The target is a DUF6908 domain-containing protein from Halobacteria, and the sequence used here may be just one domain of it. The site is a surface of strands and adjoining loops, where charged side chains lie among nonpolar ones. The binder is a 68-residue helical minibinder.

Target sequence: MEAIKEILASLGIESIEEMTVNESYTIEVYGYEDLTIEKIGPSRVSVAHHYVQRGDLMSDPEIVFHIDNGEWRPVRYTQHPGIHQHNPAGVDVEDFVTQWCENIREQGFVDAAKEMSEGC

Starting binder sequence: SFIRRMIRRMIKTLQSIINTLDEIAQAIKEEIEKSGEPNEEAEDLYYQIIEIIDELIDIVRYLRRLLQ

Modelled complex:
């Protein structure tokens, strides 16, 4: 989750406790689906790529993390259509999360977040 | 409108419940950690509360989409 923490830090957010519930940030990189980071509840952060299908916002994917003492545990994995996993003790997607985090950095989302903070 | 105002009240009420359940869940988790011994009953309760919180969060997210 280092790329997500870097994005949040670029936006001035050093910890999830600084976010209010339903506070969200959408990072746009040309050529890729938008990346949205949203605090959806106490100690809960959603990280998602979205696409639109027939006017509906779809997840490809969404991972919900439970943050405990700075540790991000993936507890829900959703990829529309039809994939949904939920386990409060953790879902077994660590290899995917590692690769997704590398992709997010390589695709330029960290750099895009830095540019957003500089433009304002 | 009256309907949108009622939806906003539902969201506010659900968020309050979520916050209270989160406090209870954290208290249970802290007690389990302080004891240092396995406590299957407390762990089961903790995770049941976490599941309820997550379901309530999903309901809140749905209601917020209705306001958009």
């Amino acid at each position: 989750m280092e790329a997500i923490k870097e994005i949040l830090a670029s936006l001035g957010i050093e910890s999830i406790e600084e976010m209010t519930v339903n506070e969200s940030y959408t990072i746009e990189v040309y050529g890729y689906e938008d990346l949205t980071i949203e605090k959806i509840g106490p100690s809960r952060v959603s990280v998602a790529h979205h696409y639109v299908q027939r006017g509906d916002l779809m997840s490809d994917p969404e991972i919900v993390f439970h943050i405990d003492n700075g540790e991000w545990r993936p507890v829900r994995y959703t990829q529309h259509p039809g994939i949904h996993q939920h386990n409060p003790a953790g879902v077994d997607v660590e290899d995917f999360v590692t690769q997704w985090c590398e992709n997010i950095r390589e695709q330029g989302f960290v750099d895009a977040a830095k540019e957003m903070s500089e433009g304002c | 409108s009256f309907i949108r105002r009622m939806i906003r009240r539902m969201i506010k009420t659900l968020q309050s419940i979520i916050n209270t359940l989160d406090e209870i869940a954290q208290a249970i988790k802290e007690e389990i950690e302080k004891s240092g011994e396995p406590n299957e009953e407390a762990e089961d309760l903790y995770y049941q509360i976490i599941e309820i919180i997550d379901e309530l969060i999903d309901i809140v997210r749905y209601l917020r989409r209705l306001l958009q």

All structures and binding outcomes here are a model's predictions, not measurements.

At the start, the binder's first helix rests against target Pro42 and reaches Asp68. Its second helix runs from the target loop holding Pro88 and Ala89 across strands bearing Arg44, His86, Arg76, Ile40, Glu38 and Glu62. Each round makes one replacement in the working design, the best binder so far, and is judged against it.

The first round, Asp54Asn, is predicted to impair binding severely. Binder Asp54, on the second helix, forms a salt bridge with target Arg44 and both hydrogen-bonds to and packs against His86. Asparagine has nearly the same shape but no charge, and the variant cannot be placed reliably on the target. The negative charge therefore seems essential, and Asp54 stays.

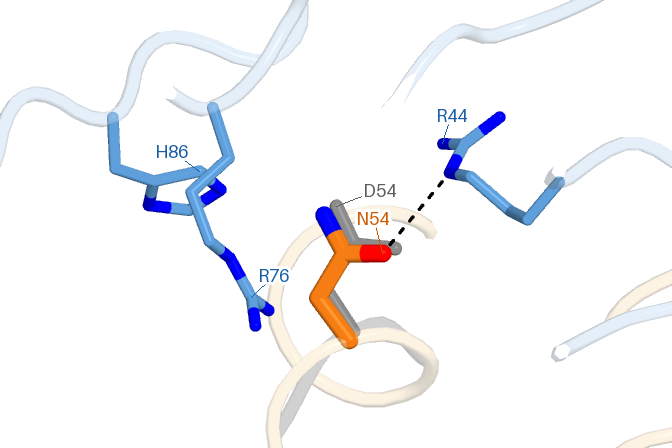
Asp54Asn near target Arg44, Arg76 and His86, with the old side chain gray, the new one orange and target residues blue. Only one of the repeated predictions is pictured each time, with dashes for its possible hydrogen bonds; the text follows the consensus of the predictions, so the two can differ.

Arg9Glu, on the first helix, is predicted to be neutral. Neither side chain keeps in contact with the target, which probably explains why even a charge reversal goes unnoticed. Neutral replacements are not carried forward.

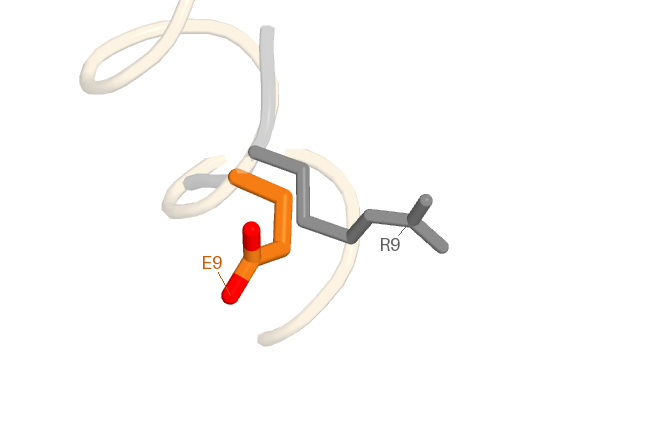
Arg9Glu, with no target residue near enough to draw.

With Glu51Asp, computed binding stays about level. This second-helix residue only grazes target His86 and Pro88 in either form, so shortening it has little to disturb.

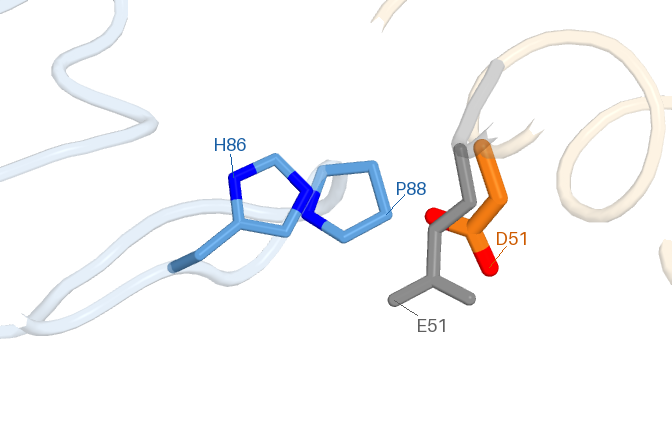
Glu51Asp beside target His86 and Pro88.

Arg61Glu makes a far poorer predicted binder. On the second helix, binder Arg61 lies against target Ile40 and forms salt bridges with Glu38 and Glu62, although it is also near the positive Arg76. The glutamate variant has no dependable docked position. Placing an acid opposite these target acids plausibly turns attraction into repulsion.

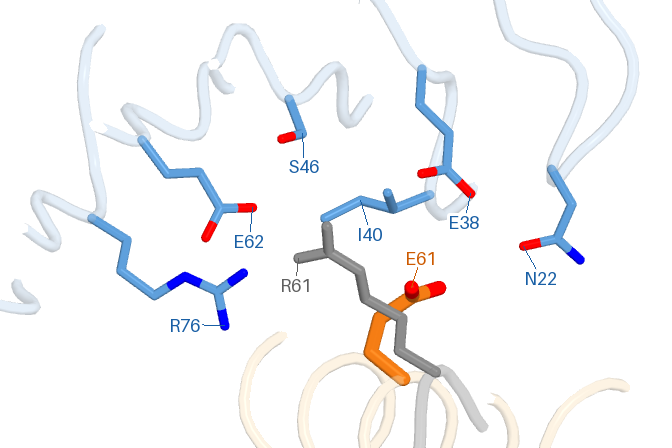
Arg61Glu among target Asn22, Glu38, Ile40, Ser46, Glu62 and Arg76.

Lys29Glu is predicted to be deleterious. The first-helix lysine pairs with target Asp68, whereas glutamate sets a like charge beside it. Binder Arg61 also moves away from target Arg76, but the spoiled ion pair is the likelier cause, and Lys29 remains.

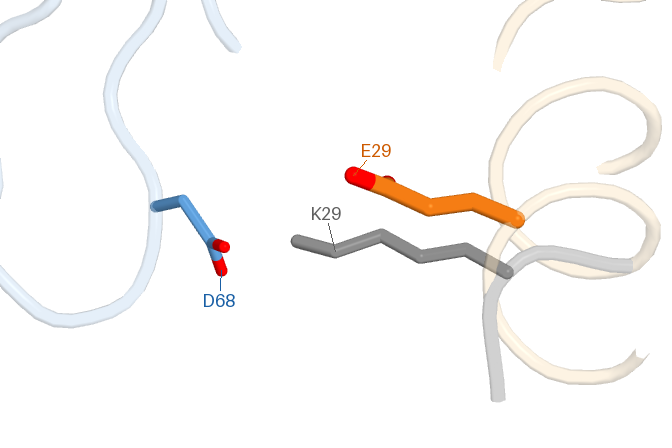
Lys29Glu opposite target Asp68.

Ile50Asn is predicted to improve binding greatly. On the second helix, isoleucine packs against target Pro88, while asparagine instead hydrogen-bonds to Arg44, including a bond involving backbone. Binder Arg61 also loses its closeness to target Arg76. A compact polar group appears to suit the neighborhood of Arg44 better than a hydrocarbon does. Asn50 enters the working design.

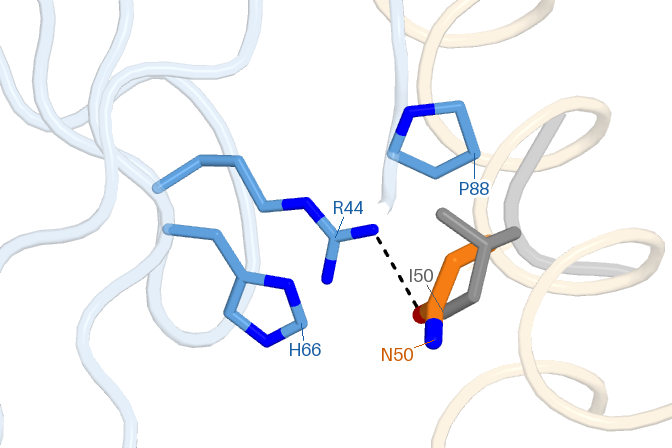
Ile50Asn with target Arg44, His66 and Pro88.

Asp58Arg leaves predicted binding essentially unchanged. This second-helix aspartate forms a salt bridge with target Arg76. Arginine brings a like charge there but also packs against Arg76, while binder Asn50 loses its backbone hydrogen bond. The added packing may offset the unfavorable charge, so a salt bridge in a model need not be indispensable. Asp58 is retained.

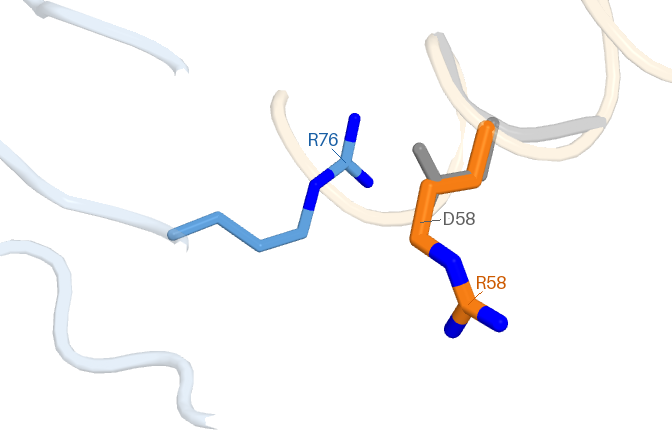
Asp58Arg next to target Arg76.

With Asp58Glu, computed binding goes up. Glutamate preserves the salt bridge to target Arg76 and, being one carbon longer, packs against it too. Aspartate offers the complementary charge and arginine the packing, so the gain may come from having both. It comes despite the loss of the Asn50 backbone bond and of a hydrogen bond from binder Arg64 to target Asn22. The working design now carries Asn50 and Glu58.

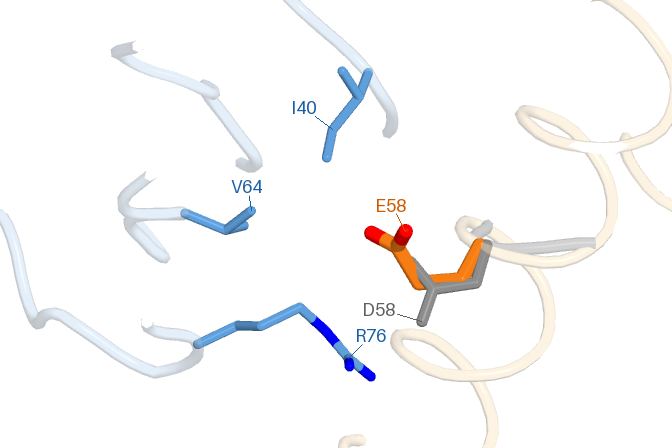
Asp58Glu with target Ile40, Val64 and Arg76.

Arg61Tyr is inferior by the score. In the working design, Arg61 packs on target Ile40 and pairs with Glu62. Tyrosine packs against Ile40 and Glu38 and hydrogen-bonds to Asn22 and Glu38. Elsewhere, binder Asn50 and Arg64 recover their lost bonds and Ile53 meets target Arg44, while Ile57 leaves target Gly41. These gains apparently cannot make up for the missing salt bridge.

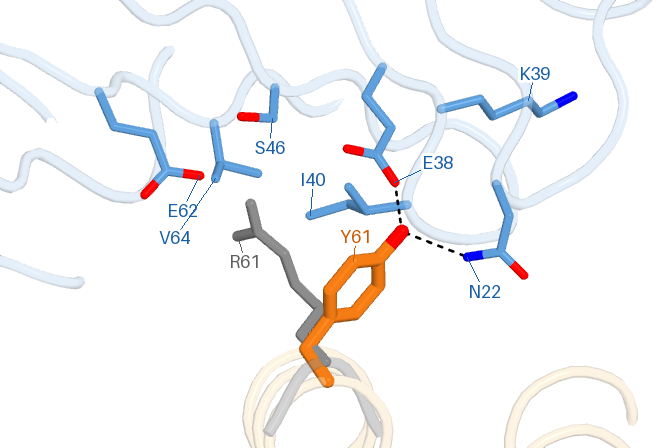
Arg61Tyr among target Asn22, Glu38, Lys39, Ile40, Ser46, Glu62 and Val64.

Arg61Phe is predicted to be strongly deleterious. Phenylalanine loses both the Glu62 pairing and the Ile40 packing, holding no lasting contact with the target. Binder Ile53 gains contact with target Arg44, but Glu51 comes away from His86 and Pro88, and Ile57 from Gly41. The comparison with tyrosine suggests that a hydroxyl is what makes a ring partly tolerable in this polar spot.

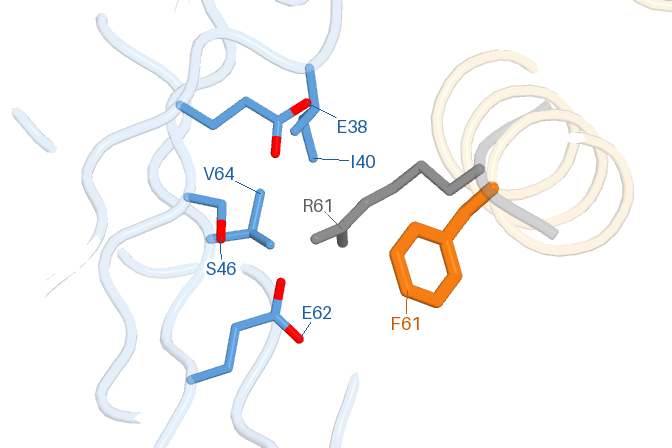
Arg61Phe near target Glu38, Ile40, Ser46, Glu62 and Val64.

Arg61Leu lowers computed binding. Leucine keeps the packing on target Ile40 but cannot pair with Glu62, and binder Glu51 again parts from target His86 and Pro88. Nonpolar contact seems to supply only part of what arginine provides.

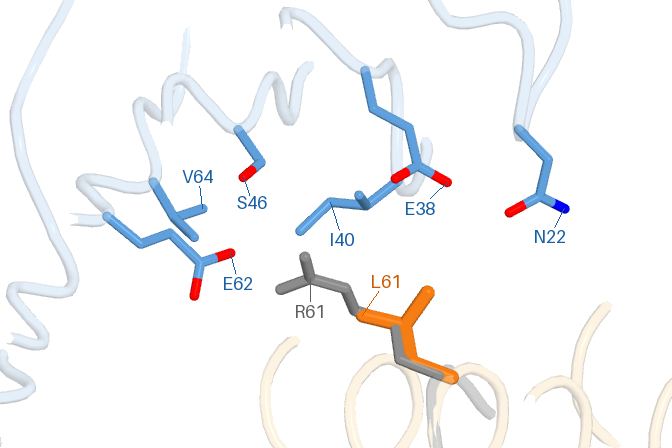
Arg61Leu with target Asn22, Glu38, Ile40, Ser46, Glu62 and Val64.

Lys12Glu is neither superior nor inferior by the score. This first-helix position has no stable target contact with either charge. Binder Asn50 regains its backbone bond to target Arg44 and Ile53 packs there too, but such distant shifts bring no evident benefit.

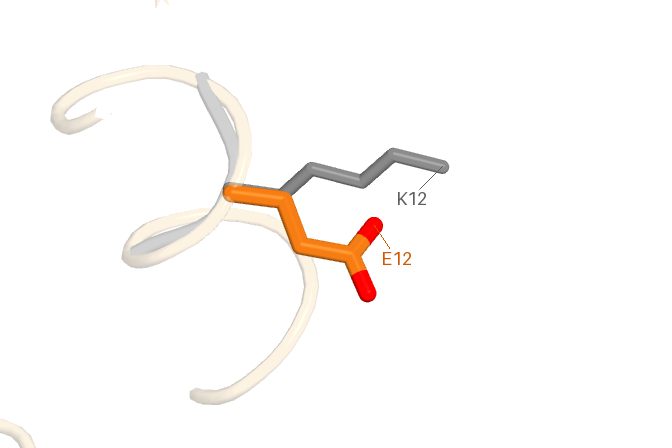
Lys12Glu, with no target residue within drawing range.

Glu55Asp is predicted to be neutral. In the working design, second-helix Glu55 forms a salt bridge with target Arg76 and a hydrogen bond with His86. Aspartate keeps only the salt bridge, while binder Ile53 picks up contact with target Arg44. The bond to His86 thus looks expendable.

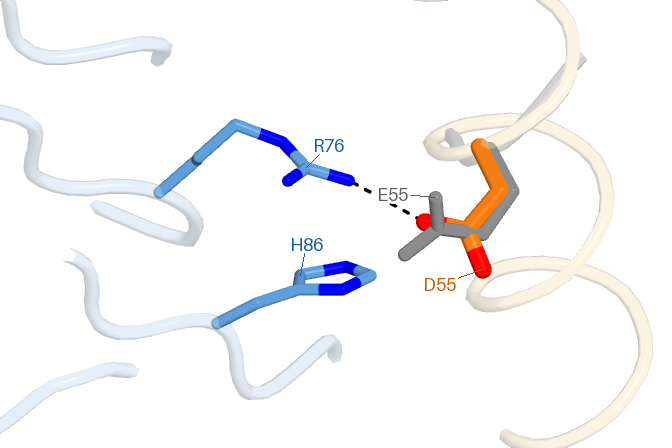
Glu55Asp beside target Arg76 and His86.

Lys29Arg gives a comparable predicted binder. Arginine maintains the salt bridge that lysine makes with target Asp68. Taken with the glutamate result, this suggests that the sign of the charge matters more here than the group carrying it.

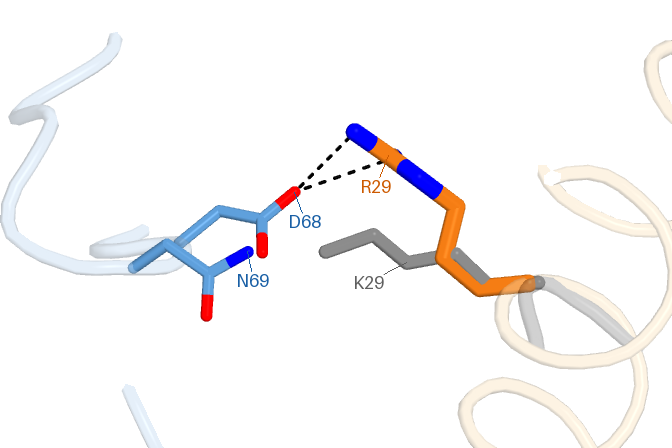
Lys29Arg near target Asp68 and Asn69.

With Asn50Lys, computed binding falls sharply. Asparagine hydrogen-bonds to target Arg44, whereas the lysine variant finds no convincing binding arrangement. A long, positive side chain probably repels or crowds that arginine. Polarity alone is evidently not enough, and Asn50 is kept.

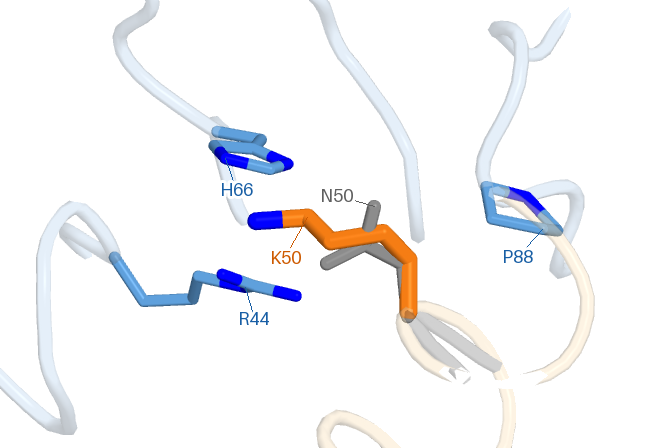
Asn50Lys laid onto the earlier design's pose, with target Arg44, His66 and Pro88.

Gln15Asp has no appreciable effect on predicted binding. The first-helix glutamine just brushes target Val21 and Asn22, and the shorter aspartate makes no regular contact. Binder Arg64 regains its hydrogen bond to Asn22. Position 15 appears too peripheral to matter much.

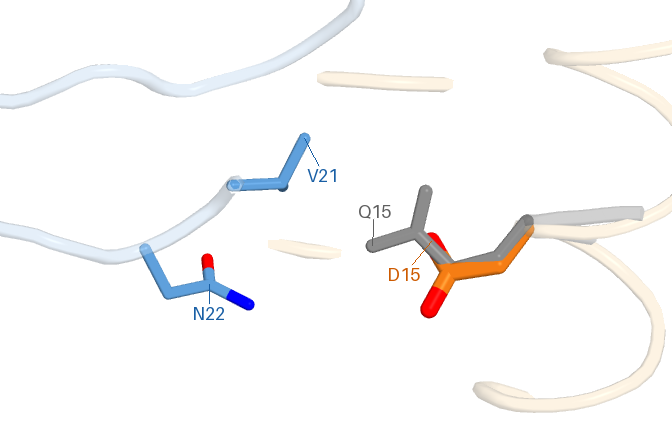
Gln15Asp near target Val21 and Asn22.

Glu51Gln leaves computed binding about where it was. Binder Glu51 by now packs against target His86 and Pro88, and glutamine retains only the His86 contact. Neither the charge nor the touch on Pro88 seems important, in contrast to the cost of swapping acid for amide at position 54.

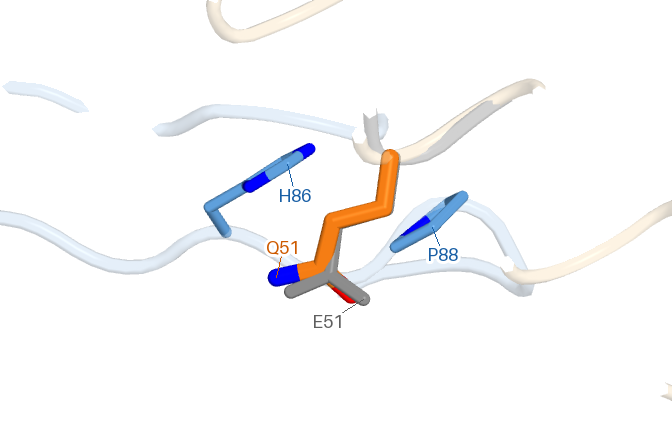
Glu51Gln beside target His86 and Pro88.

Arg61Ile is predicted to impair binding. Like leucine, isoleucine packs on target Ile40 but gives up the salt bridge to Glu62, and new contact between binder Ile53 and target Arg44 does not compensate. Arginine stays, probably favored because it pairs a nonpolar stalk with a charged tip.

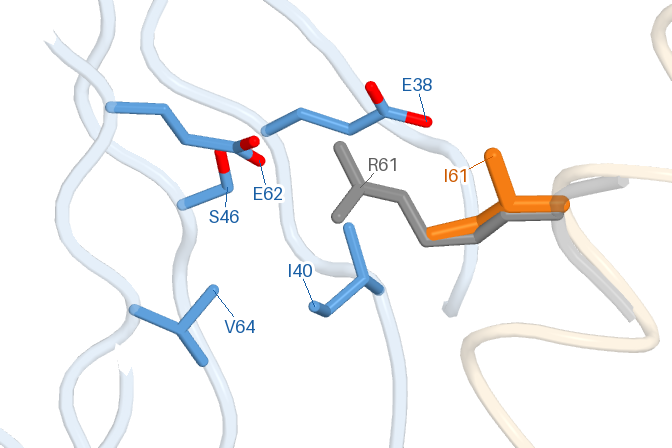
Arg61Ile among target Glu38, Ile40, Ser46, Glu62 and Val64.

Asp54Ser yields a much poorer predicted binder. Serine is short and uncharged, so it cannot reproduce aspartate's salt bridge to target Arg44, and the model no longer settles on a bound position that would show whether the His86 contacts survive. As with asparagine, hydrogen-bonding ability seems no substitute for the carboxylate.

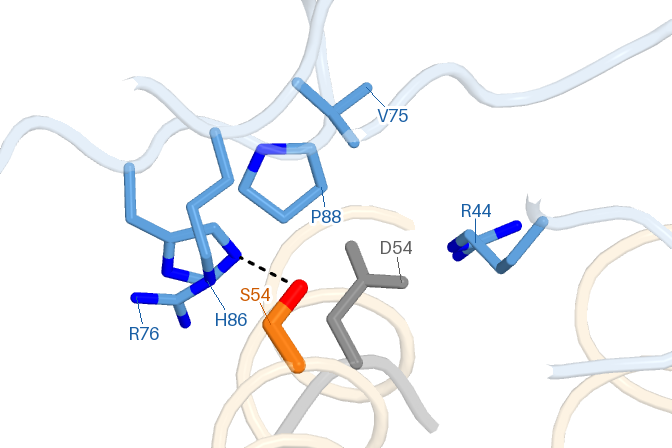
Asp54Ser with target Arg44, Val75, Arg76, His86 and Pro88.

The best design overall carries Ile50Asn and Asp58Glu. It is a far better predicted binder than the starting sequence, and its interface is modelled with confidence.

Final binder sequence: SFIRRMIRRMIKTLQSIINTLDEIAQAIKEEIEKSGEPNEEAEDLYYQINEIIDELIEIVRYLRRLLQ

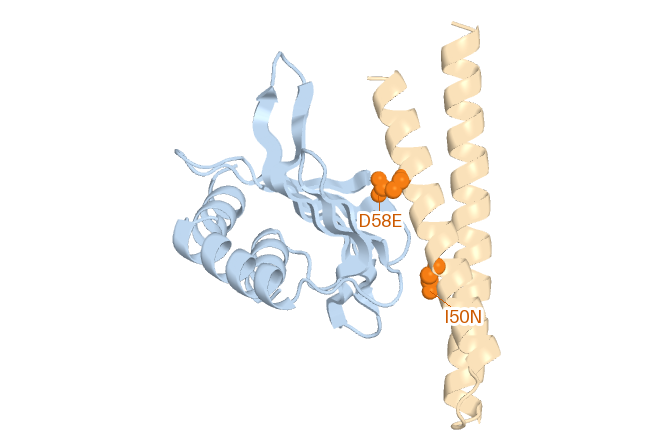
The final complex, with the target pale blue, the binder pale orange and the side chains changed from the start as orange spheres.

The predictions favor a binder whose second helix matches the target's charges. Position 54 calls for an acid, here aspartate, against target Arg44 and His86, and position 50 for a compact, neutral hydrogen-bonding side chain, asparagine, toward Arg44. Glutamate is preferred at 58, where it both pairs with and packs against target Arg76, and either acid serves at 55. Arginine is favored at 61, spanning target Ile40 and Glu62. On the first helix, either lysine or arginine at 29 suits target Asp68.

Binder Ile18 and Asp22 on target Pro42, Tyr47 on Pro88 and Ala89, Ile57 on Ile40, Gly41 and Arg44, and Arg64 on Asn22 complete the modelled interface, though their importance is untested. Positions 9, 12, 15 and 51 tolerate the replacements tried. The predictions argue against removing the charge at 54, placing lysine or restoring isoleucine at 50, putting an acid at 29 or 61, or trading Arg61 for an aromatic or aliphatic side chain, even one that adds contacts.